# Mutating a nanobody against a bacterial SAM-dependent methyltransferase

The target is a SAM-dependent methyltransferase from bacteria.

Target sequence: MQDTNAWYRENANQFIASTYALNMEALYAQFLPLLPVGGLILDYGCGSGRDSLAFAKAGYEVLAIDPCPEFIAYLENQADQNQIKNLEVRLGSLEEVSEKERFDGVWACASLLHLPKHALTQTLIGLAQHLIKGGVLYASFKKGTFEGGRNGRYFTDMEPGKLENLIHTIQDFELKKIWLTEDIRPERVESWVNLLAIKQST

Starting nanobody, numbered sequentially along the chain: EVQLQESGGGLVQAGGSLRLSCAASGSLSRYFRAGWYRQAPGKQREVVAVIFGDIITNYVDSVKGRFTISRDNAKNTVYLQMNSLKPEDTAVYYCNVRRRFGSGGEEWGKGTLVTVSS

Predicted starting complex, target first:
Amino acid sequence: MQDTNAWYRENANQFIASTYALNMEALYAQFLPLLPVGGLILDYGCGSGRDSLAFAKAGYEVLAIDPCPEFIAYLENQADQNQIKNLEVRLGSLEEVSEKERFDGVWACASLLHLPKHALTQTLIGLAQHLIKGGVLYASFKKGTFEGGRNGRYFTDMEPGKLENLIHTIQDFELKKIWLTEDIRPERVESWVNLLAIKQST
Amino acid sequence: EVQLQESGGGLVQAGGSLRLSCAASGSLSRYFRAGWYRQAPGKQREVVAVIFGDIITNYVDSVKGRFTISRDNAKNTVYLQMNSLKPEDTAVYYCNVRRRFGSGGEEWGKGTLVTVSS
Repeated sequence: MQDTNAWYRENANQFIASTYALNMEALYAQFLPLLPVGGLILDYGCGSGRDSLAFAKAGYEVLAIDPCPEFIAYLENQADQNQIKNLEVRLGSLEEVSEKERFDGVWACASLLHLPKHALTQTLIGLAQHLIKGGVLYASFKKGTFEGGRNGRYFTDMEPGKLENLIHTIQDFELKKIWLTEDIRPERVESWVNLLAIKQST
Repeated sequence: EVQLQESGGGLVQAGGSLRLSCAASGSLSRYFRAGWYRQAPGKQREVVAVIFGDIITNYVDSVKGRFTISRDNAKNTVYLQMNSLKPEDTAVYYCNVRRRFGSGGEEWGKGTLVTVSS
């Protein structure tokens, strides 16, 4: 397996610059209205913290977690500089989230796609356990059929039908929506598979 | 830990204003989140407004531009300024404070009735 964490540590500054250039407003509009006012959000695999800062500024309480120390340091500094008090930043993965911590929403934007399919399934089950009943999961994947190493990182690309089948195997989730988006950059167009799922009440 | 007591409710005509106060029995400095909730007859309690620290706020859509949450830690008090009141705002209003993530500690007031007549 590619050492994806090492890649992000070596490329953190470049990655931060590129992600802050993206317009996420349309995706936020699919997710945030499903949450209660001032709800609790887990930003799982927060990367540069672009989304965490946006959610905190919009008046949600945010826990941001990422295994890359360089991202965590960057986000902590950004939160301090902006006097953001409703954002907590943690180094690590789901093991660093207490079993008592429950969220109204989980935001896993382009963060689960580095997991092989078995680990992806286990992580989705774990994330469901941290959602309240009726809580919302957002996740995104690169569109495609490939799983393996590319360009120094491990990827599990996804197709809408495969993602639908995967979510249906997890009893805790009810599928709400799967849709495609395109990320248009000067040098390329990337297609993304977006997922909204709801933590079942029963 | 702290006890919360709301005041400022009552009967008001549509289009009127009320200011709710929530007085704490002790320091609110360790409660980073404060909020106002309401419960209309036959409905579930819903969040109306929240404030994190002294600056960052969020509101339910139906009250945006009409209601303003604030807090004064020196007075251990949380406020809700309610302007342009509508009959749909009729409810029992509850004050809530909570410590940050993972710290536990959530406290509720006893509520104050707001009735908006048409």

All structures and binding outcomes here are computed predictions, not measurements.

## Design 1

With N58->V in CDR2, predicted affinity falls sharply from the starting design. The binder's N58 rests against target V37 and G59 and hydrogen-bonds to the backbone of A58 and G59. Valine's side chain cannot make those bonds, which may be why the mutant has no reliable binding pose.

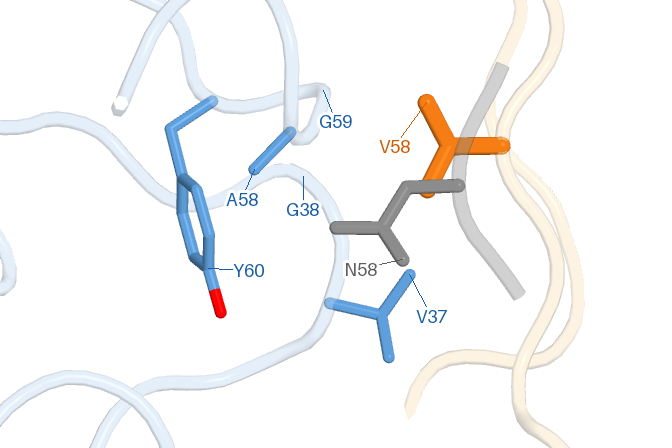
N58->V near target V37, A58 and G59, with the old side chain gray, the new one orange and target residues blue. Here and below, any dashes link polar atoms that lie close in one sampled model; the discussion ignores those that don't recur across predictions.

## Design 2

Combining F52->Y, I56->F, N58->T and G102->I is predicted to weaken binding greatly. In the starting binder, F52 lies across target G38, G59, Y60, E61 and N86, I56 touches N86, and G102 grazes E101. The mutant cannot be placed with confidence. Disturbing the backbone bonds made by binder N58 is one possible cause among several.

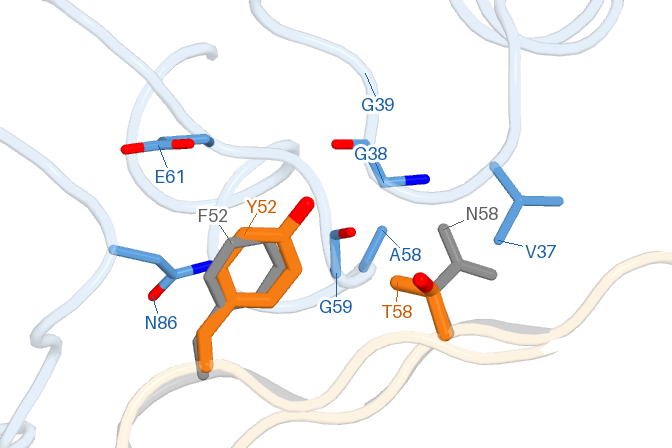
F52->Y and N58->T overlaid on the earlier pose, near target V37, G59, E61 and N86.

## Design 3

F101->V in CDR3 far outperforms the starting design in silico. The phenylalanine lay on target L40, E61, V62 and L63, whereas valine sits against N86 and E88. Binder I56 leaves target N86, but CDR1 engages: F32 meets target E61, and R33 gains a salt bridge to E61 and a hydrogen bond to the G38 backbone. The smaller side chain may let the loops settle more favorably. V101 is carried forward.

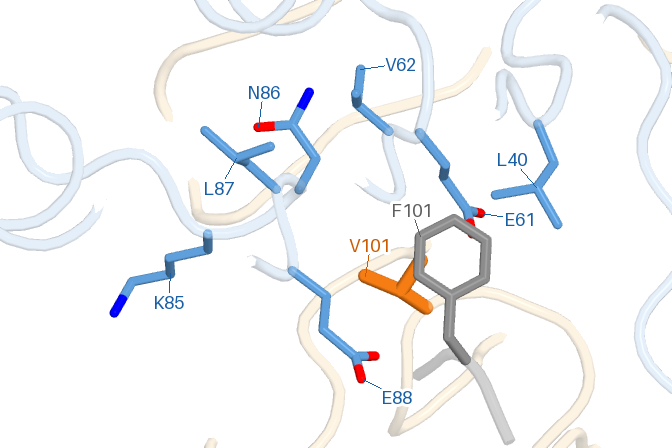
F101->V among target L40, E61, V62, N86 and E88.

## Design 4

The I56->W mutant is expected to be a much weaker binder than design 3, the best design so far. There, I56 in CDR2 leans on target K57. Tryptophan yields no dependable pose, perhaps because its broad ring is too large for this spot.

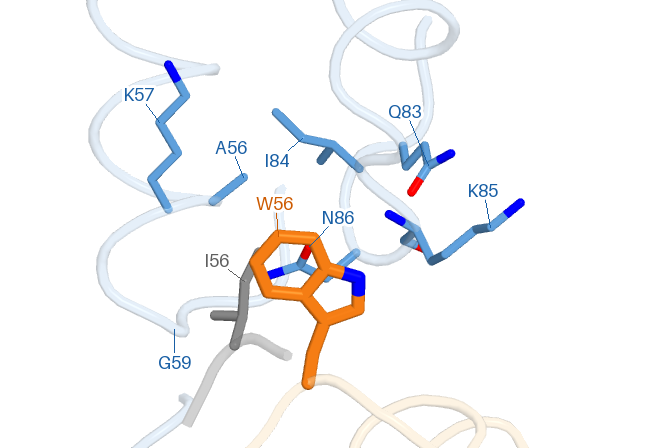
I56->W beside target A56, K57 and N86.

## Design 5

Predicted affinity drops steeply with R33->D, V50->L, N58->F and Y59->R. Binder V50 and Y59 only brush the target around V37, but R33 and N58 both make polar bonds. Aspartate would face target E61 with a like charge, and phenylalanine cannot replace asparagine's hydrogen bonds. Either could matter, though there is no trustworthy pose to check.

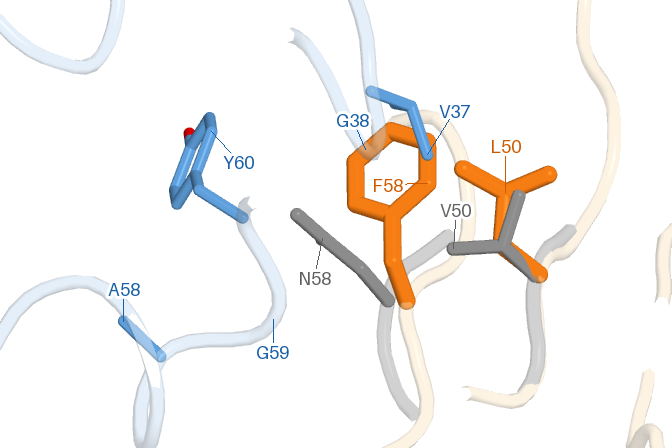
N58->F and V50->L superimposed on the earlier pose, by target V37, G38 and G59.

## Design 6

G102->E in CDR3 underperforms design 3 in silico. The glycine's backbone hydrogen-bonds to target E61. Glutamate instead touches target E101, bringing its charge near both E88 and E101, while binder V101 loses contact with target N86. Repulsion from this acidic patch and the missing backbone bond probably both contribute.

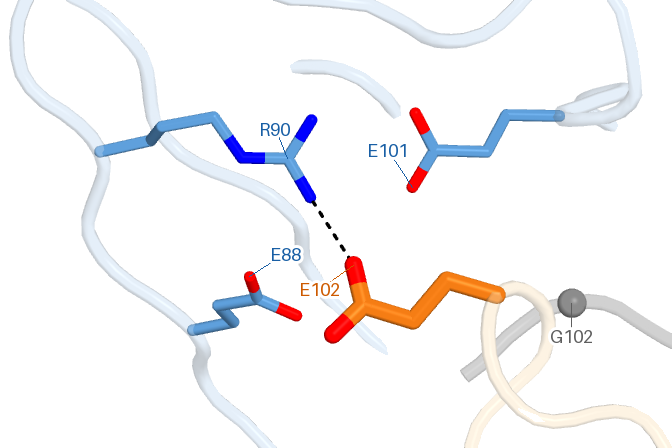
G102->E near target E88, R90 and E101, with the old binder laid onto the new pose.

## Design 7

Together, F32->Y, F52->L, N58->G and V101->T are predicted to impair binding severely. Binder F32, F52 and V101 all touch target N86, so one patch is altered from several sides, while glycine removes the hydrogen-bonding side chain of binder N58. No convincing complex emerges, and the effects cannot be separated.

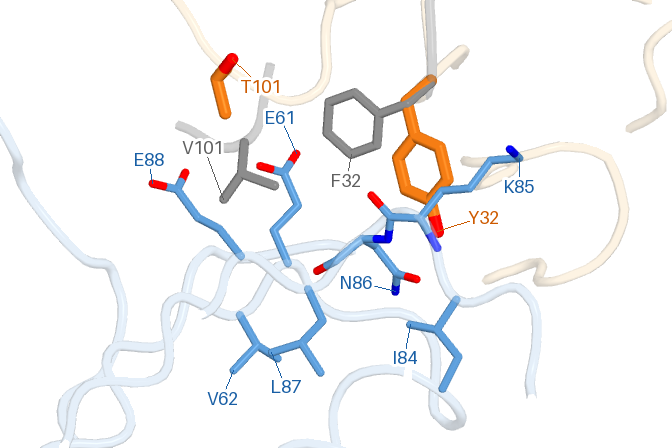
V101->T and F32->Y placed on the earlier pose, near target E61, K85, N86 and E88.

## Design 8

I56->F sends predicted affinity far below that of design 3. An aromatic ring replaces the isoleucine that contacts target K57, and the binder's placement becomes uncertain. Taken with the tryptophan result, this suggests that the position needs a more compact side chain.

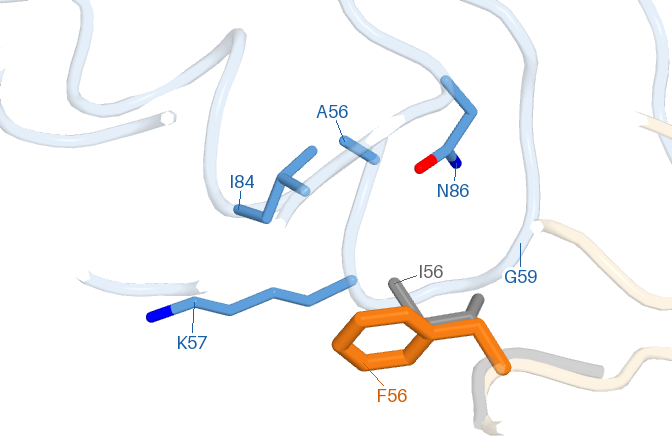
I56->F overlaid on the earlier pose, beside target A56, K57 and G59.

## Design 9

R98->K in CDR3 is predicted to strengthen binding. Lysine keeps arginine's salt bridge to target E61 and also packs against that residue, although binder R33 loses its bond to the target G38 backbone. The slimmer cation may fit better beside the glutamate. K98 joins V101 in the best design so far.

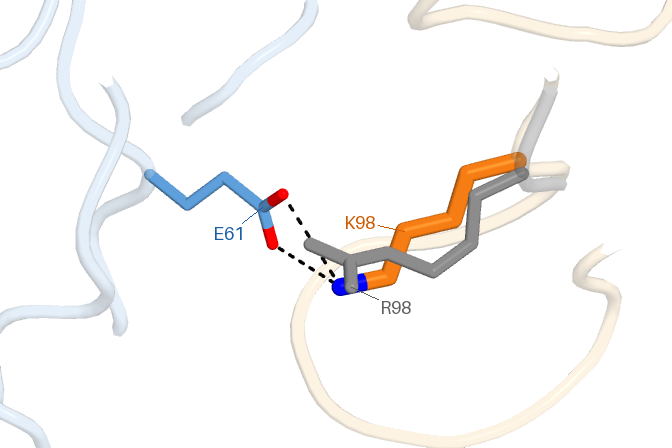
R98->K next to target E61.

## Design 10

The combination of F32->S, F52->R, K98->T and V101->A underperforms design 9 by a wide margin in silico. It removes two aromatic rings that lie on target E61 and N86, gives up lysine's salt bridge to E61, and shortens the side chain that reaches E88. Without a credible pose, the costliest loss is unclear.

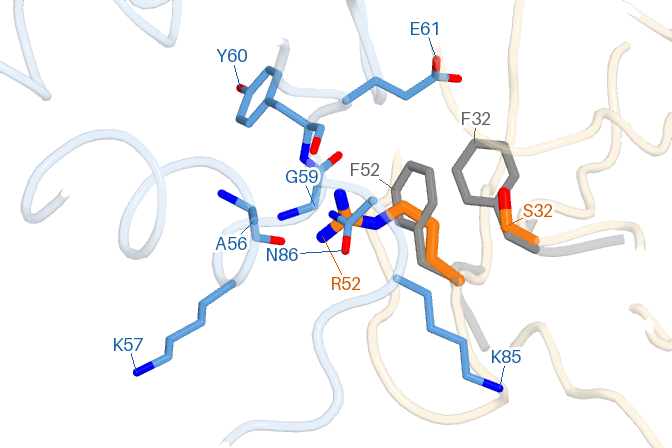
F52->R and F32->S set on the earlier pose, near target G59, E61, K85 and N86.

## Design 11

A far weaker binder is expected from R33->F, V50->F, F52->I and I56->L. Phenylalanine cannot keep the salt bridge from binder R33 to target E61. In CDR2, bulk is added where V50 skims the target, the ring covering target G59 through E61 disappears, and the side chain on K57 changes shape. The modelled complex is too uncertain to single out a cause.

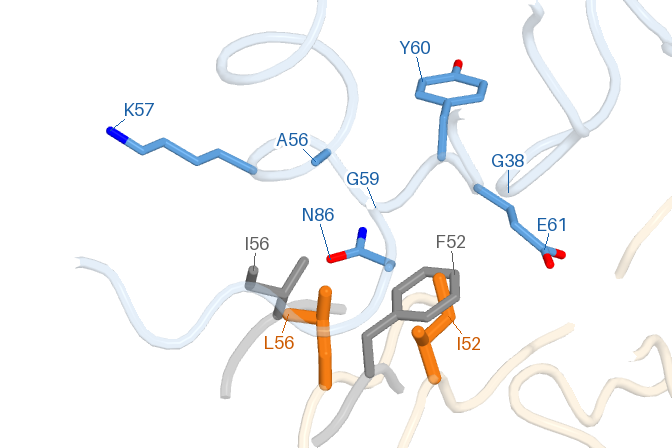
F52->I and I56->L by target K57, G59, Y60 and E61.

## Design 12

G102->L lowers predicted affinity relative to design 9. Leucine reaches target L40, L63 and E101, a partly hydrophobic patch that should suit it. However, glycine's backbone bond to target E61 goes, and binder F52, K98 and V101 lose packing against target Y60, E61 and E88, respectively. In this setting, the losses seem to outweigh the gain.

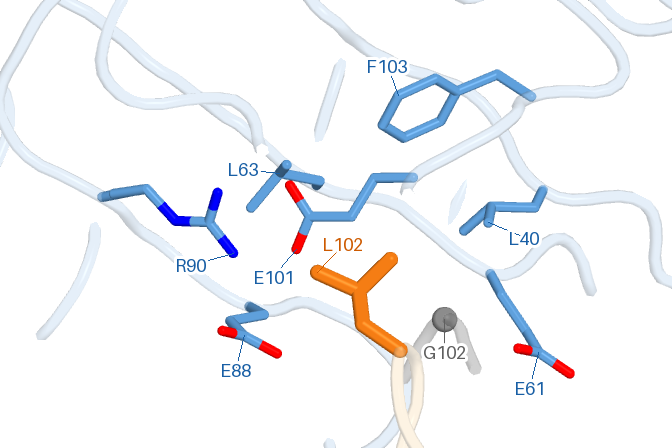
G102->L among target L40, E61, L63 and E101.

## Design 13

With F32->N, D54->E, R100->G and G102->L, predicted affinity rises above that of design 9. Binder L102 again covers target L40, L63 and E101. N32 keeps only the contact with target K85, E54 has no steady partner, and G100, like the arginine before it, hardly reaches target E61. Binder R33 regains its bond to the target G38 backbone and V101 adds target E61, while F52 and K98 lose the same packing as in design 12.

Since L102 alone was unfavorable, its companions evidently matter. A flexible G100 might help CDR3 seat the leucine, but no design isolates this. All four mutations are carried forward.

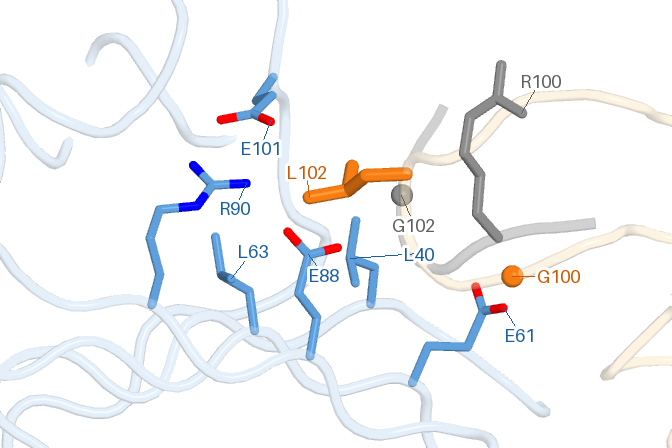
G102->L and R100->G near target L40, E61, L63 and E101.

## Design 14

N32->F, N58->S, Y59->L and L102->E are predicted to weaken binding drastically compared with design 13. Serine may be too short to keep the bond from binder N58 to the target G59 backbone. Glutamate would put a charge on hydrophobic target L40 and L63, close to acidic E101. Both explanations are inferences, since the pose is unresolved.

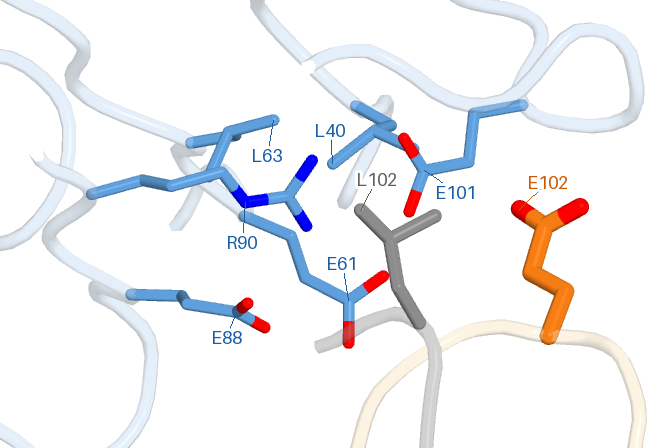
L102->E superimposed on the earlier pose, by target L40, L63, E88 and E101.

## Design 15

The mutant carrying N58->I, K98->Y, V101->I and L102->I greatly underperforms design 13 in silico. The changes at binder positions 101 and 102 stay aliphatic, but the others remove the groups that bond to the target G59 backbone and pair with E61. These polar losses are plausible causes, though no reliable structure confirms them.

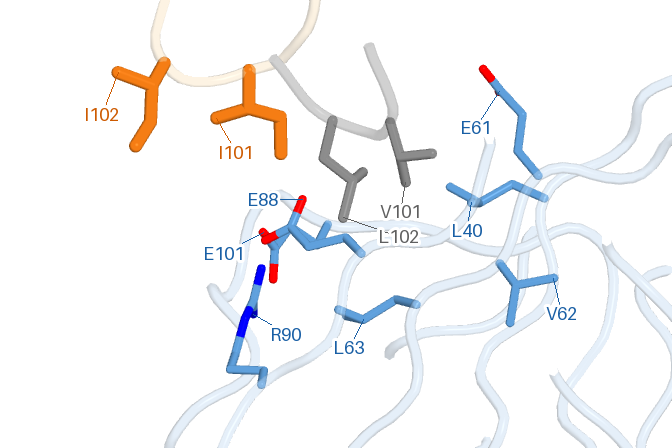
V101->I and L102->I laid on the earlier pose, near target L40, E61, L63 and E88.

## Design 16

I56->L is predicted to impair binding. Isoleucine touches target A56 and K57, whereas leucine shifts to K57 and G59, and binder N58 gains a bond to the target A58 backbone. These contacts do not readily explain the decline. With both aromatic replacements also disfavored, isoleucine's particular branched shape may matter.

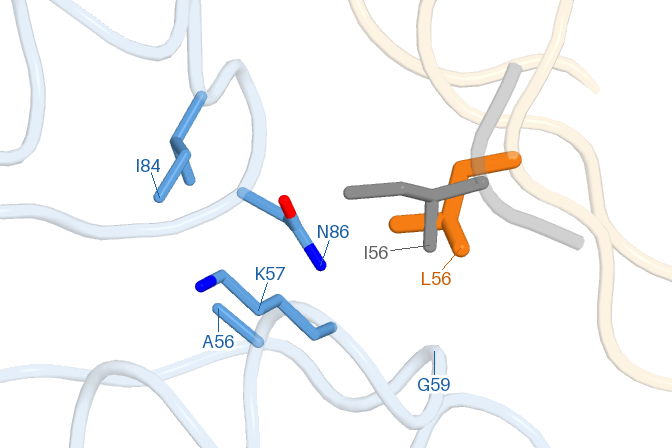
I56->L beside target A56, K57 and G59.

## Design 17

Predicted affinity falls heavily with F52->S. The ring spans target G59, E61 and N86, while serine reaches only N86. Binder N58 also moves its hydrogen bond from the backbone of target G59 to that of A58. The phenylalanine appears to supply broad packing and help position CDR2.

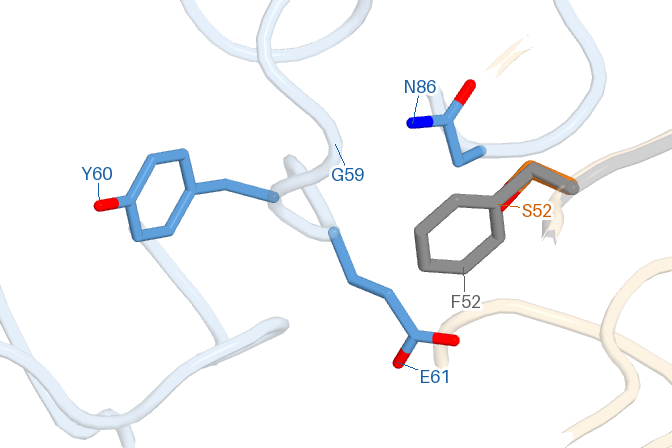
F52->S with target G59, Y60, E61 and N86.

## Design 18

N32->L, G53->T, N58->D and G100->T are expected to give a much weaker binder than design 13. Binder N32 contacts target K85, and the two glycines only graze K85 and E61. Aspartate has asparagine's shape but lacks its hydrogen-bond donor, and the threonines may restrict their loops. With no well-defined pose, neither effect is established.

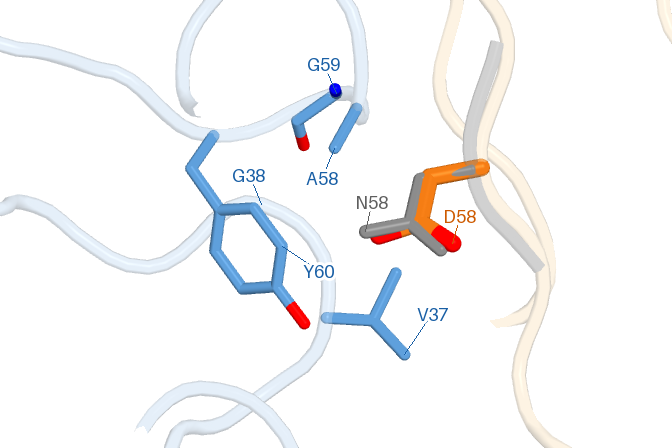
N58->D overlaid on the earlier pose, near target V37, A58 and G59.

## The best design and what the target favors

Design 13 is the best overall. It far outperforms the start in silico and has a confidently predicted interface. It carries F32->N, D54->E, R98->K, R100->G, F101->V and G102->L.

Final sequence: EVQLQESGGGLVQAGGSLRLSCAASGSLSRYNRAGWYRQAPGKQREVVAVIFGEIITNYVDSVKGRFTISRDNAKNTVYLQMNSLKPEDTAVYYCNVKRGVLSGGEEWGKGTLVTVSS

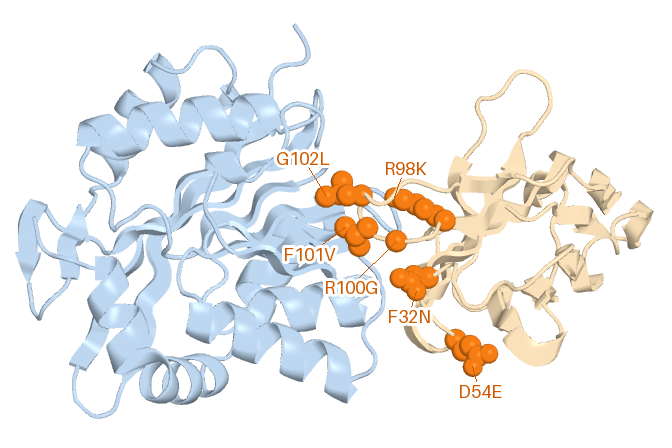
The final complex, with the target pale blue, the binder pale orange and side chains that differ from the start as orange spheres.

The predictions favor keeping the binder's CDR2 contacts: the amide of N58 bonded to the target G59 backbone, the ring of F52 across target G59, E61 and N86, and a compact I56 against target A56 and K57. Framework V47 adds packing on target V37. Positive charges pair with target E61 from binder positions 33 and 98, with lysine preferred over arginine at 98.

In CDR3, the predictions favor valine over phenylalanine at 101, where it meets target E61 and N86 through E88. Leucine at 102 covers target L40 and L63, but is favored only in the design that also has N32, E54 and G100. They argue against aromatic bulk or leucine at binder position 56, shrinking F52, replacing N58, and placing an acid at 102 near target E88 and E101.